Interviewer: The target is a YlbF family regulator from Halobacteria, possibly just one domain of it.

Target sequence: MSESVSEAPAVEASLQAFIETLRDSETYQQFVDASEQLEADEEAQSLLETYQEKQQELQRDEFDSSVMSELQELQTELSNNETIQQHRAAQEELVALLEQTNDVISEQIRREFAQSSGGGCC

The starting design is an 87-residue minibinder: QDTRKKLAEPFIKAAKKLFKEIKKAARKSEDWDELYRNIGDLITNAILDLIEKDGGGNSPTMRVVKMLAKFIFKIIKNIADIYPDKK

Folding the sequences together gives this model.
């Protein structure tokens, strides 16, 4: 019957359900929407590209005060661009949701470990 | 605060089910290296599906992918700590 029967089908179904729950969530959908808006926003894309080019320039000319001043101006422009900031906010919300879920599961696992080991763990 | 906990409830429920299924597979497994490889392949495929369907491999999507992978492998590691005799 089962000598080394794979439990992969049950784990796969549970993983797929978890991924589908993520995809259906408002938090994830807002991240996808913000990502699409960012990709379609030519001004935001130009700012991001210019910022990355200046970062590369700084890596070649370490401590160039002119490059540092331009990066500071670009960081201000990035912070004022609504599309970039909405994408950043949506990403942080999604990360926070995943971290909260991780904390709950970790706590459940910790409780089960303490029960198994007879409690001596702090 | 309460709003974020309400939004997390479906995730927590699905994650608890995933934890239970991984735990069941671990209890029945005689070869933990095979278990890790099989789950790793499933995680990789599910994550690639997410990237393909939702906008490719841009940096923000890759950050989410990394968080998901860490989350699932943390579940696996913690289960191994519950059943140390299996290793």
């Amino acid at each position: 019957m089962s000598e080394s029967v794979s439990e992969a089908p049950a784990v796969e179904a549970s993983l797929q359900a978890f991924i589908e729950t993520l995809r259906d969530s408002e938090t994830y959908q807002q991240f996808v929407d913000a990502s699409e808006q960012l990709e379609a926003d030519e001004e935001a894309q130009s700012l991001l590209e210019t910022y990355q080019e200046k970062q590369q320039e700084l890596q070649r000319d370490e401590f160039d005060s002119s490059v540092m001043s331009e990066l500071q101006e670009l960081q201000t422009e990035l912070s004022n661009n609504e599309t970039i900031q909405q994408h950043r906010a949506a990403q942080e919300e999604l990360v926070a949701l995943l971290e909260q879920t991780n904390d709950v599961i970790s706590e459940q696992i910790r409780r089960e470990f303490a029960q198994s080991s007879g409690g001596g763990c702090c | 605060q309460d709003t974020r906990k309400k939004l997390a409830e479906p995730f927590i429920k699905a994650a608890k089910k995933l934890f239970k299924e991984i735990k069941k597979a671990a209890r029945k497994s005689e070869d933990w290296d095979e278990l890790y490889r099989n789950i790793g392949d499933l995680i990789t495929n599910a994550i690639l599906d997410l990237i393909e369907k939702d906008g490719g491999g841009n940096s923000p999507t890759m950050r989410v992918v990394k968080m998901l992978a860490k989350f699932i492998f943390k579940i696996i590691k913690n289960i191994a700590d519950i059943y140390p005799d299996k290793k």

How does it sit?

Designer: Its three helices lie against a helical, largely hydrophobic surface. The binder's F11 and F71 both rest on target F18 and T101, while its L42, in helix 2, meets target A8, V11 and E12. Around the edge, binder K23, K28 and D54 form salt bridges with target E112, E7 and R23, respectively. All structures and binding effects here are a model's predictions, not measurements.

Interviewer: Each trial is compared with the parent, the best design so far. Do F11Y, K24R, L42R and F71L together disrupt association with the target?

Designer: No, predicted association is unaffected, so the parent stays. The binder's Y11 hydrogen-bonds to target T101, and its R24 and R42 form salt bridges with target E7 and E12. But binder L71 loses target F18, and helix 1 loses some packing on target I105 and Q108. Gains and losses may cancel.

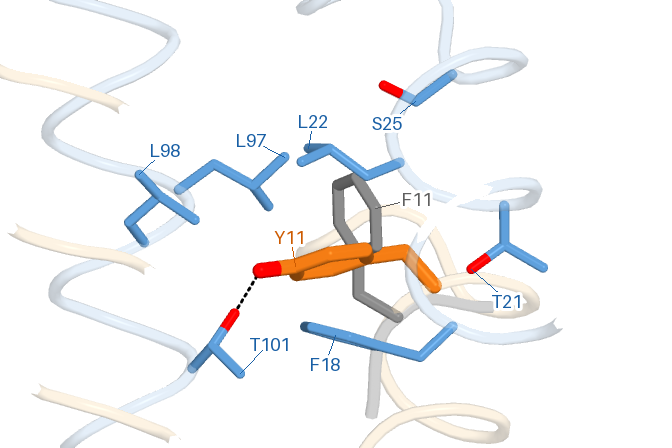
F11Y near target F18, L22 and T101, with the old side chain gray, the new one orange and target residues blue. These views use one predicted model apiece and draw its polar contacts as dashes; the text follows the consensus of the predictions, so the two can differ.

Interviewer: Tell me whether L42R with P84Y leaves binding better or worse.

Designer: Better, the model predicts, and this becomes the parent. At binder position 42, arginine gives up leucine's contact with target V11 but keeps A8, reaches P9 and forms a salt bridge with E12. Its long stem can pack while its tip pairs with the acid. Binder position 84 has no steady contact either way, so arginine is the likelier contributor, though it isn't tested alone.

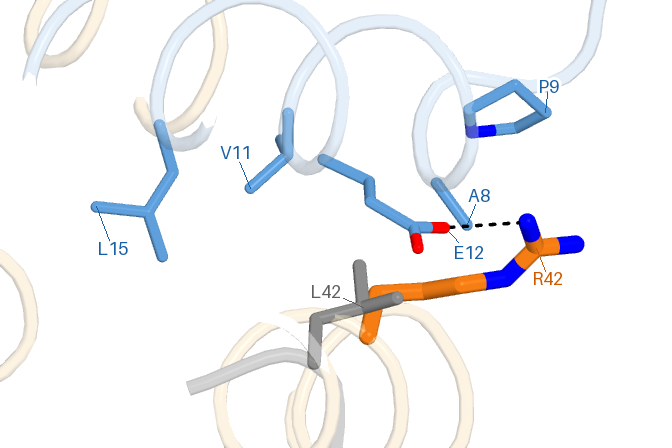
L42R beside target A8, P9, V11 and E12.

Interviewer: Tighter or looser after F19I and N38S?

Designer: Looser, by prediction, so both are dropped. In helix 1, the binder's phenylalanine reaches target Q108 and E112; isoleucine sits only on I105 and I109. Binder position 38 just grazes target A8 before and after. The contacts shift, but they don't establish which swap costs binding, or why.

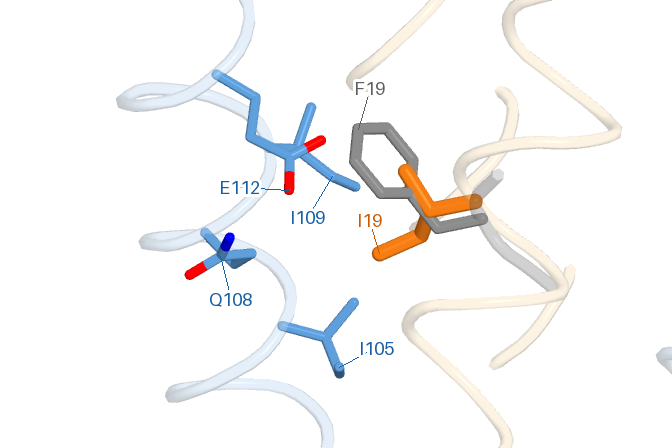
F19I among target I105, Q108, I109 and E112.

Interviewer: Sort I75M with K86A into a bin: stronger binder, weaker binder or no change.

Designer: No predicted change, and the parent stands. In helix 3, binder M75 keeps isoleucine's contact with target I105 but loses I109. Binder position 86 has no lasting contact with either side chain. A flexible hydrophobic residue seems an adequate substitute at 75.

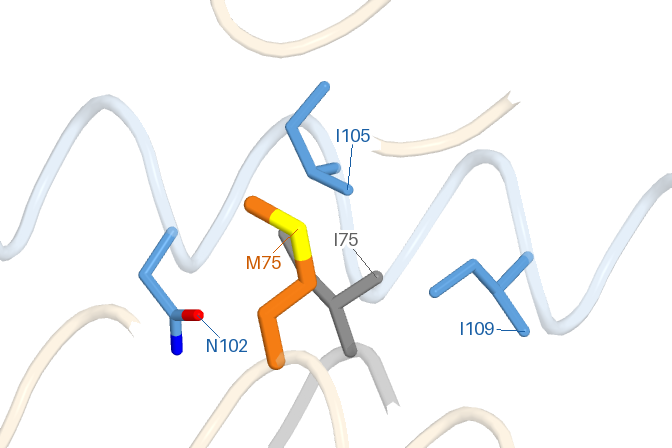
I75M next to target I105 and I109.

Interviewer: Would P60S and V64F strengthen the grip?

Designer: No, modelled binding stays roughly where it was, so neither is kept. Early in helix 3, binder F64 adds target L22 and Y28 to valine's contacts with F31 and L94. Binder S60 keeps target F31 but loses H87. The larger ring fits, yet touching more of the target brings no net benefit.

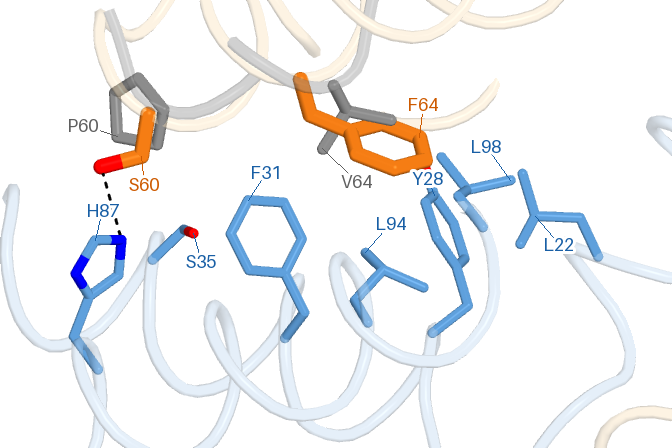
V64F and P60S with target L22, Y28, F31, H87 and L94.

Interviewer: Do A25L and R63L disrupt association?

Designer: No, computed association is about the same, and the parent remains. Binder L25 lies against target E7, as alanine does, and an acid offers little to a bigger hydrocarbon. Binder L63 settles onto target F31 and Q91, where arginine only brushes Q91, without an overall gain.

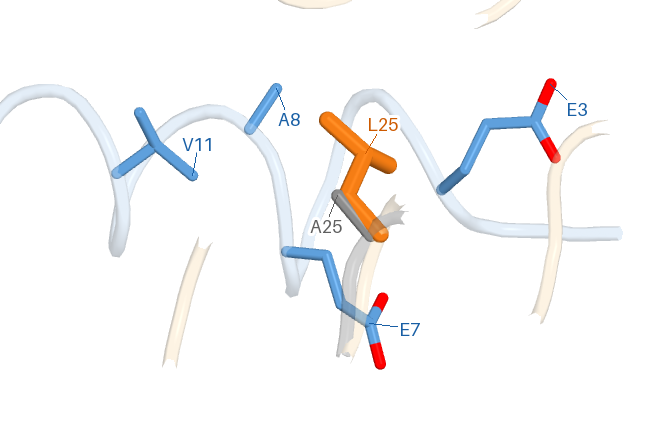
A25L near target E7, A8 and V11.

Interviewer: Is binding better or worse with K28D and F71T?

Designer: Worse in the prediction, so both go. Binder D28 puts a negative charge beside target E7, where lysine packs in the parent. In helix 3, binder T71 gives up the ring's packing on target F18, T101 and N102, and scarcely reaches L98. Either charge repulsion or the vacated space could be responsible.

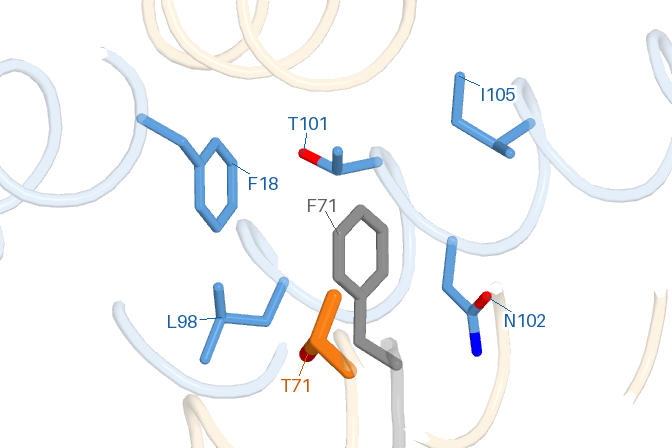
F71T facing target F18, L98, T101 and N102.

Interviewer: Tighter or looser after K5L and K24R?

Designer: Neither, really, as modelled; we keep the parent. Binder position 5, in the opening loop, only skims target Q100 with either residue. Position 24, in helix 1, likewise skims target E7 and stays positive. Both seem too peripheral for these swaps to matter.

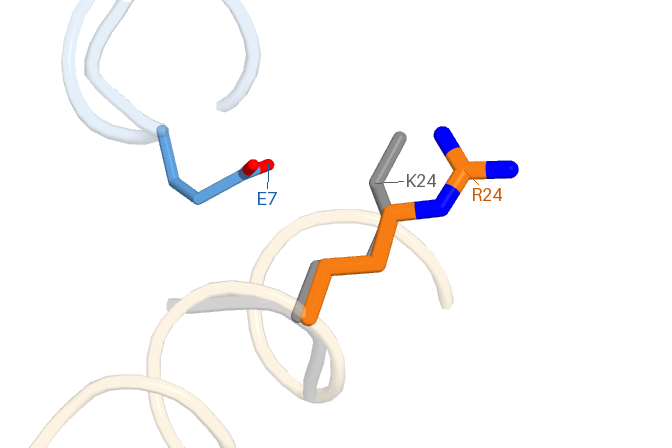
K24R beside target E7.

Interviewer: Which bin for K24F with I43Y: stronger, weaker or no change?

Designer: A weaker binder, it's predicted, so neither carries forward. In helix 2, the binder's isoleucine packs against target V11 and L15, while tyrosine holds only L15. A bulky ring with a polar tip may fit that aliphatic patch poorly. Binder F24 still hardly meets target E7, but removes a positive charge near it, which could also count.

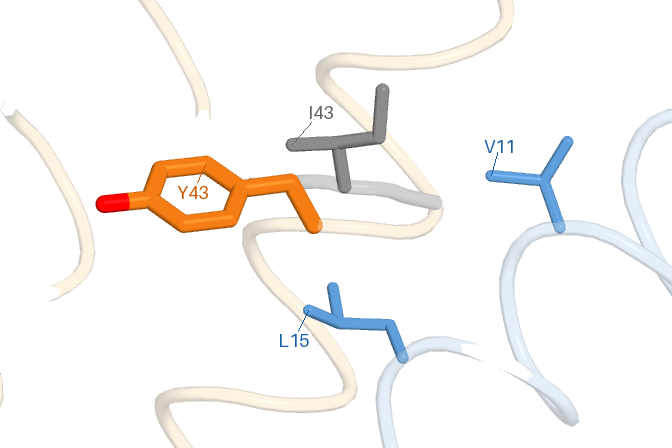
I43Y against target V11 and L15.

Interviewer: Would F71S and N78D strengthen the grip?

Designer: No, they're expected to weaken it, and are set aside. Binder S71 hydrogen-bonds to target N102 but abandons the packing on F18 and T101. Further along helix 3, binder D78 loses most of asparagine's contact with target I109. Leucine at 71 appears in a neutral trial, threonine and serine in weaker ones. That suggests a need for hydrophobic bulk, though each comes with other swaps.

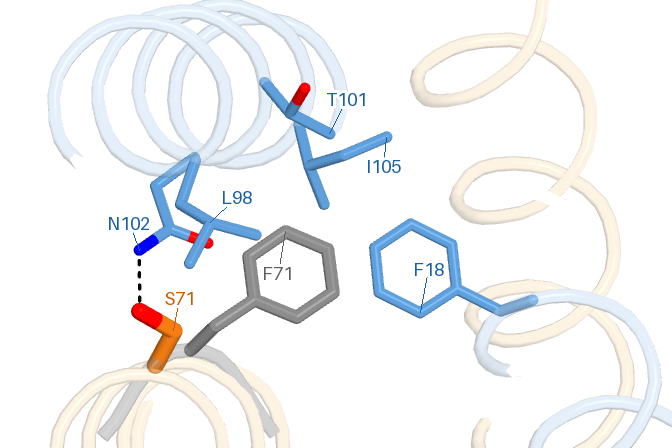
F71S near target F18, T101 and N102.

Interviewer: Do R42Y and D54Y disrupt association?

Designer: Yes, predicted association is disrupted, so the parent holds. Both swaps remove salt bridges from helix 2. Binder Y42 still lies on target A8 and E12 but cannot pair with the acid's charge. Binder Y54 rests on target R23, losing aspartate's salt bridge to it and hydrogen bond to Y28. Ring packing appears a poor trade for those polar links.

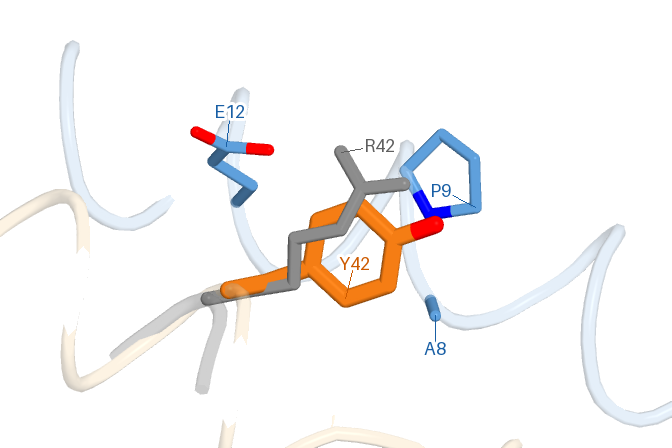
R42Y by target A8, P9 and E12.

Interviewer: Tell me whether L18A with R63Q is better or worse for binding.

Designer: Neither; computed binding looks about equal, and the parent is unchanged. In helix 1, binder A18 still reaches target S14 and L15, so leucine's full length may be dispensable. Binder Q63 trades a faint contact with target Q91 for packing on F31.

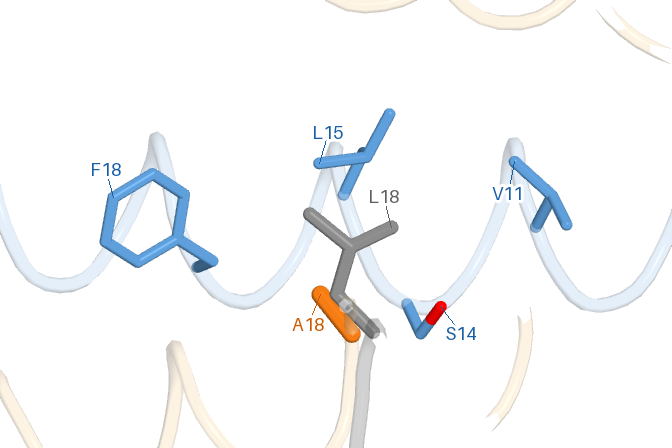
L18A alongside target S14, L15 and F18.

Interviewer: Tighter or looser after E21R and I22Q?

Designer: Far looser in the model, and both are discarded. Binder R21 gains a salt bridge with target E7 but leaves A10 and V11. Binder Q22 loses isoleucine's hold on target V11 and finds no steady partner. The whole binder shifts, with its F11 coming off target L22. I infer that this stretch of helix 1 needs its nonpolar packing on V11, which the new charge pair doesn't replace.

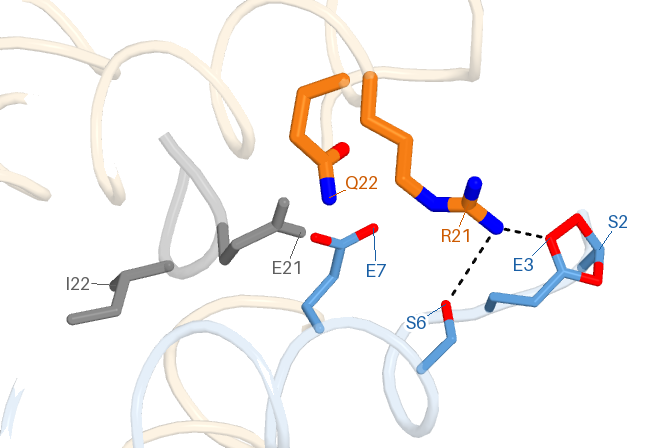
E21R and I22Q near target E3, S6 and E7, with the old binder laid onto the new pose.

Interviewer: Sort E21F with P60S: stronger, weaker or no change?

Designer: A stronger predicted binder, and the new parent. Binder F21 packs on target A10 and V11, as glutamate does, but offers those nonpolar residues a ring and removes an acid near target E7. Binder S60 stays on target F31, while neighboring binder S59 gains a hydrogen bond to target E39. P60S also appears in a neutral trial, which hints at F21 without isolating it.

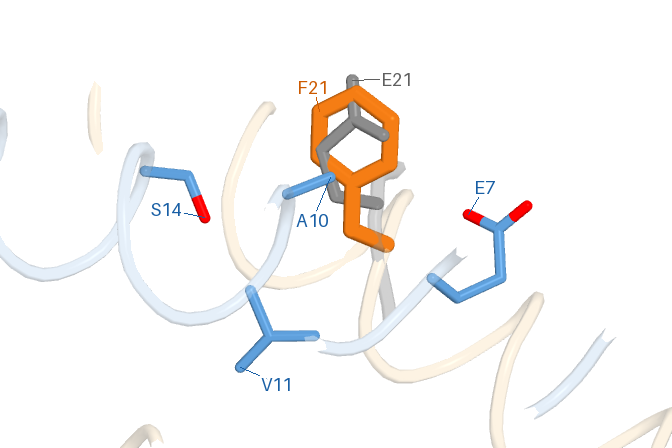
E21F among target E7, A10, V11 and S14.

Interviewer: Would K17R and I82M strengthen the grip?

Designer: No, expected binding hardly moves, so neither is adopted. Binder position 17 stays positive and only grazes target S14. Late in helix 3, binder M82 covers target I109 and F113 just as isoleucine does. Both swaps preserve the chemistry and the contacts.

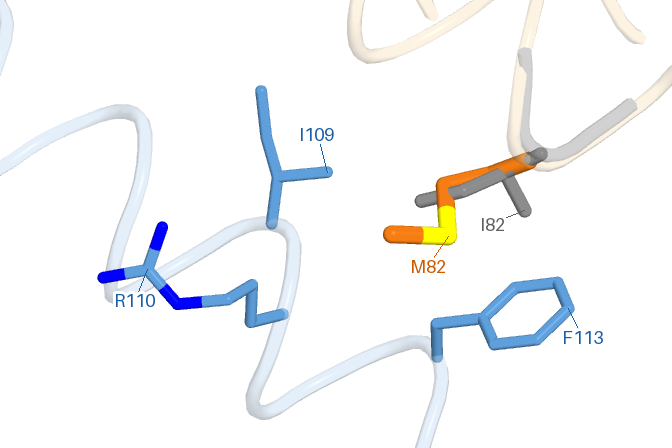
I82M against target I109 and F113.

Interviewer: Do F11K and K17S disrupt association?

Designer: Yes, the model has it disrupted, and the parent stays. The binder's F11 sits among target F18, T21, L22, L97 and T101; lysine retains only L97. A charged tip is probably unwelcome in that mostly hydrophobic pocket. Binder S17 remains marginal against target S14, making position 11 the likelier cause.

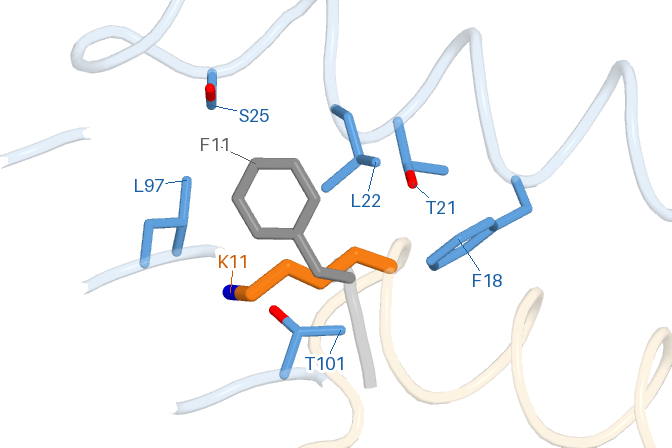
F11K with target F18, T21, L22, L97 and T101.

Interviewer: Better or worse binding with Q1S, A8G, F11L and F19V?

Designer: Better, as predicted, and all four are kept. Binder L11 loses target T101 but retains F18, T21, L22 and L97, so that pocket seems not to require a ring. Binder G8 lets go of target Q100, which binder L7 picks up, and position 1 remains out of contact. Binder V19 keeps target I105 and I109 but loses Q108 and E112, much like isoleucine in a weaker trial. The contacts don't explain the gain, and no single swap can take the credit.

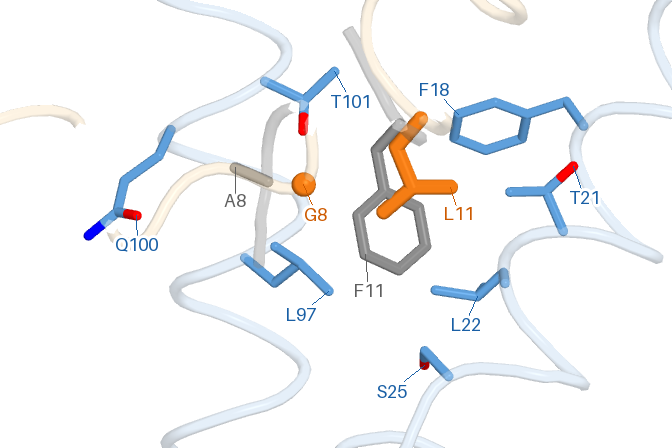
F11L and A8G near target F18, L22, L97 and Q100.

Interviewer: Which design is best overall?

Designer: That one, with far better predicted binding than the start and a confidently modelled interface. It carries Q1S, A8G, F11L, F19V, E21F, L42R, P60S and P84Y.

Final sequence: SDTRKKLGEPLIKAAKKLVKFIKKAARKSEDWDELYRNIGDRITNAILDLIEKDGGGNSSTMRVVKMLAKFIFKIIKNIADIYYDKK

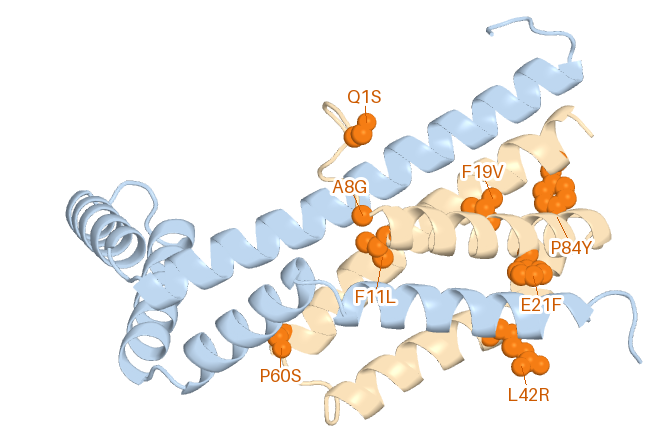
The final complex, target pale blue and binder pale orange, with side chains that differ from the start as orange spheres.

Interviewer: What does this target want from a binder?

Designer: The predictions favor a hydrophobic center with matched charges around it, though every trial combines swaps, so individual preferences are inferred. Binder positions 11 and 71 flank target F18 and suit sizeable nonpolar side chains such as leucine or phenylalanine. Binder F21, I22 and I43 cover the target's A10, V11 and L15 patch, while hydrophobic residues at 19, 75 and 82 line its I105, I109 and F113 stretch.

At the rim, the model favors arginine at binder 42 for target E12, aspartate at 54 for target R23 and Y28, and lysine at 28 for target E7.

It disfavors charge at binder 11, small polar residues at 71, polar replacements at 21 and 22 together, tyrosine at 43, an acid facing target E7, and trading the helix 2 salt bridges for rings. An extra hydrogen bond or salt bridge is not predicted to help when hydrophobic packing is given up for it.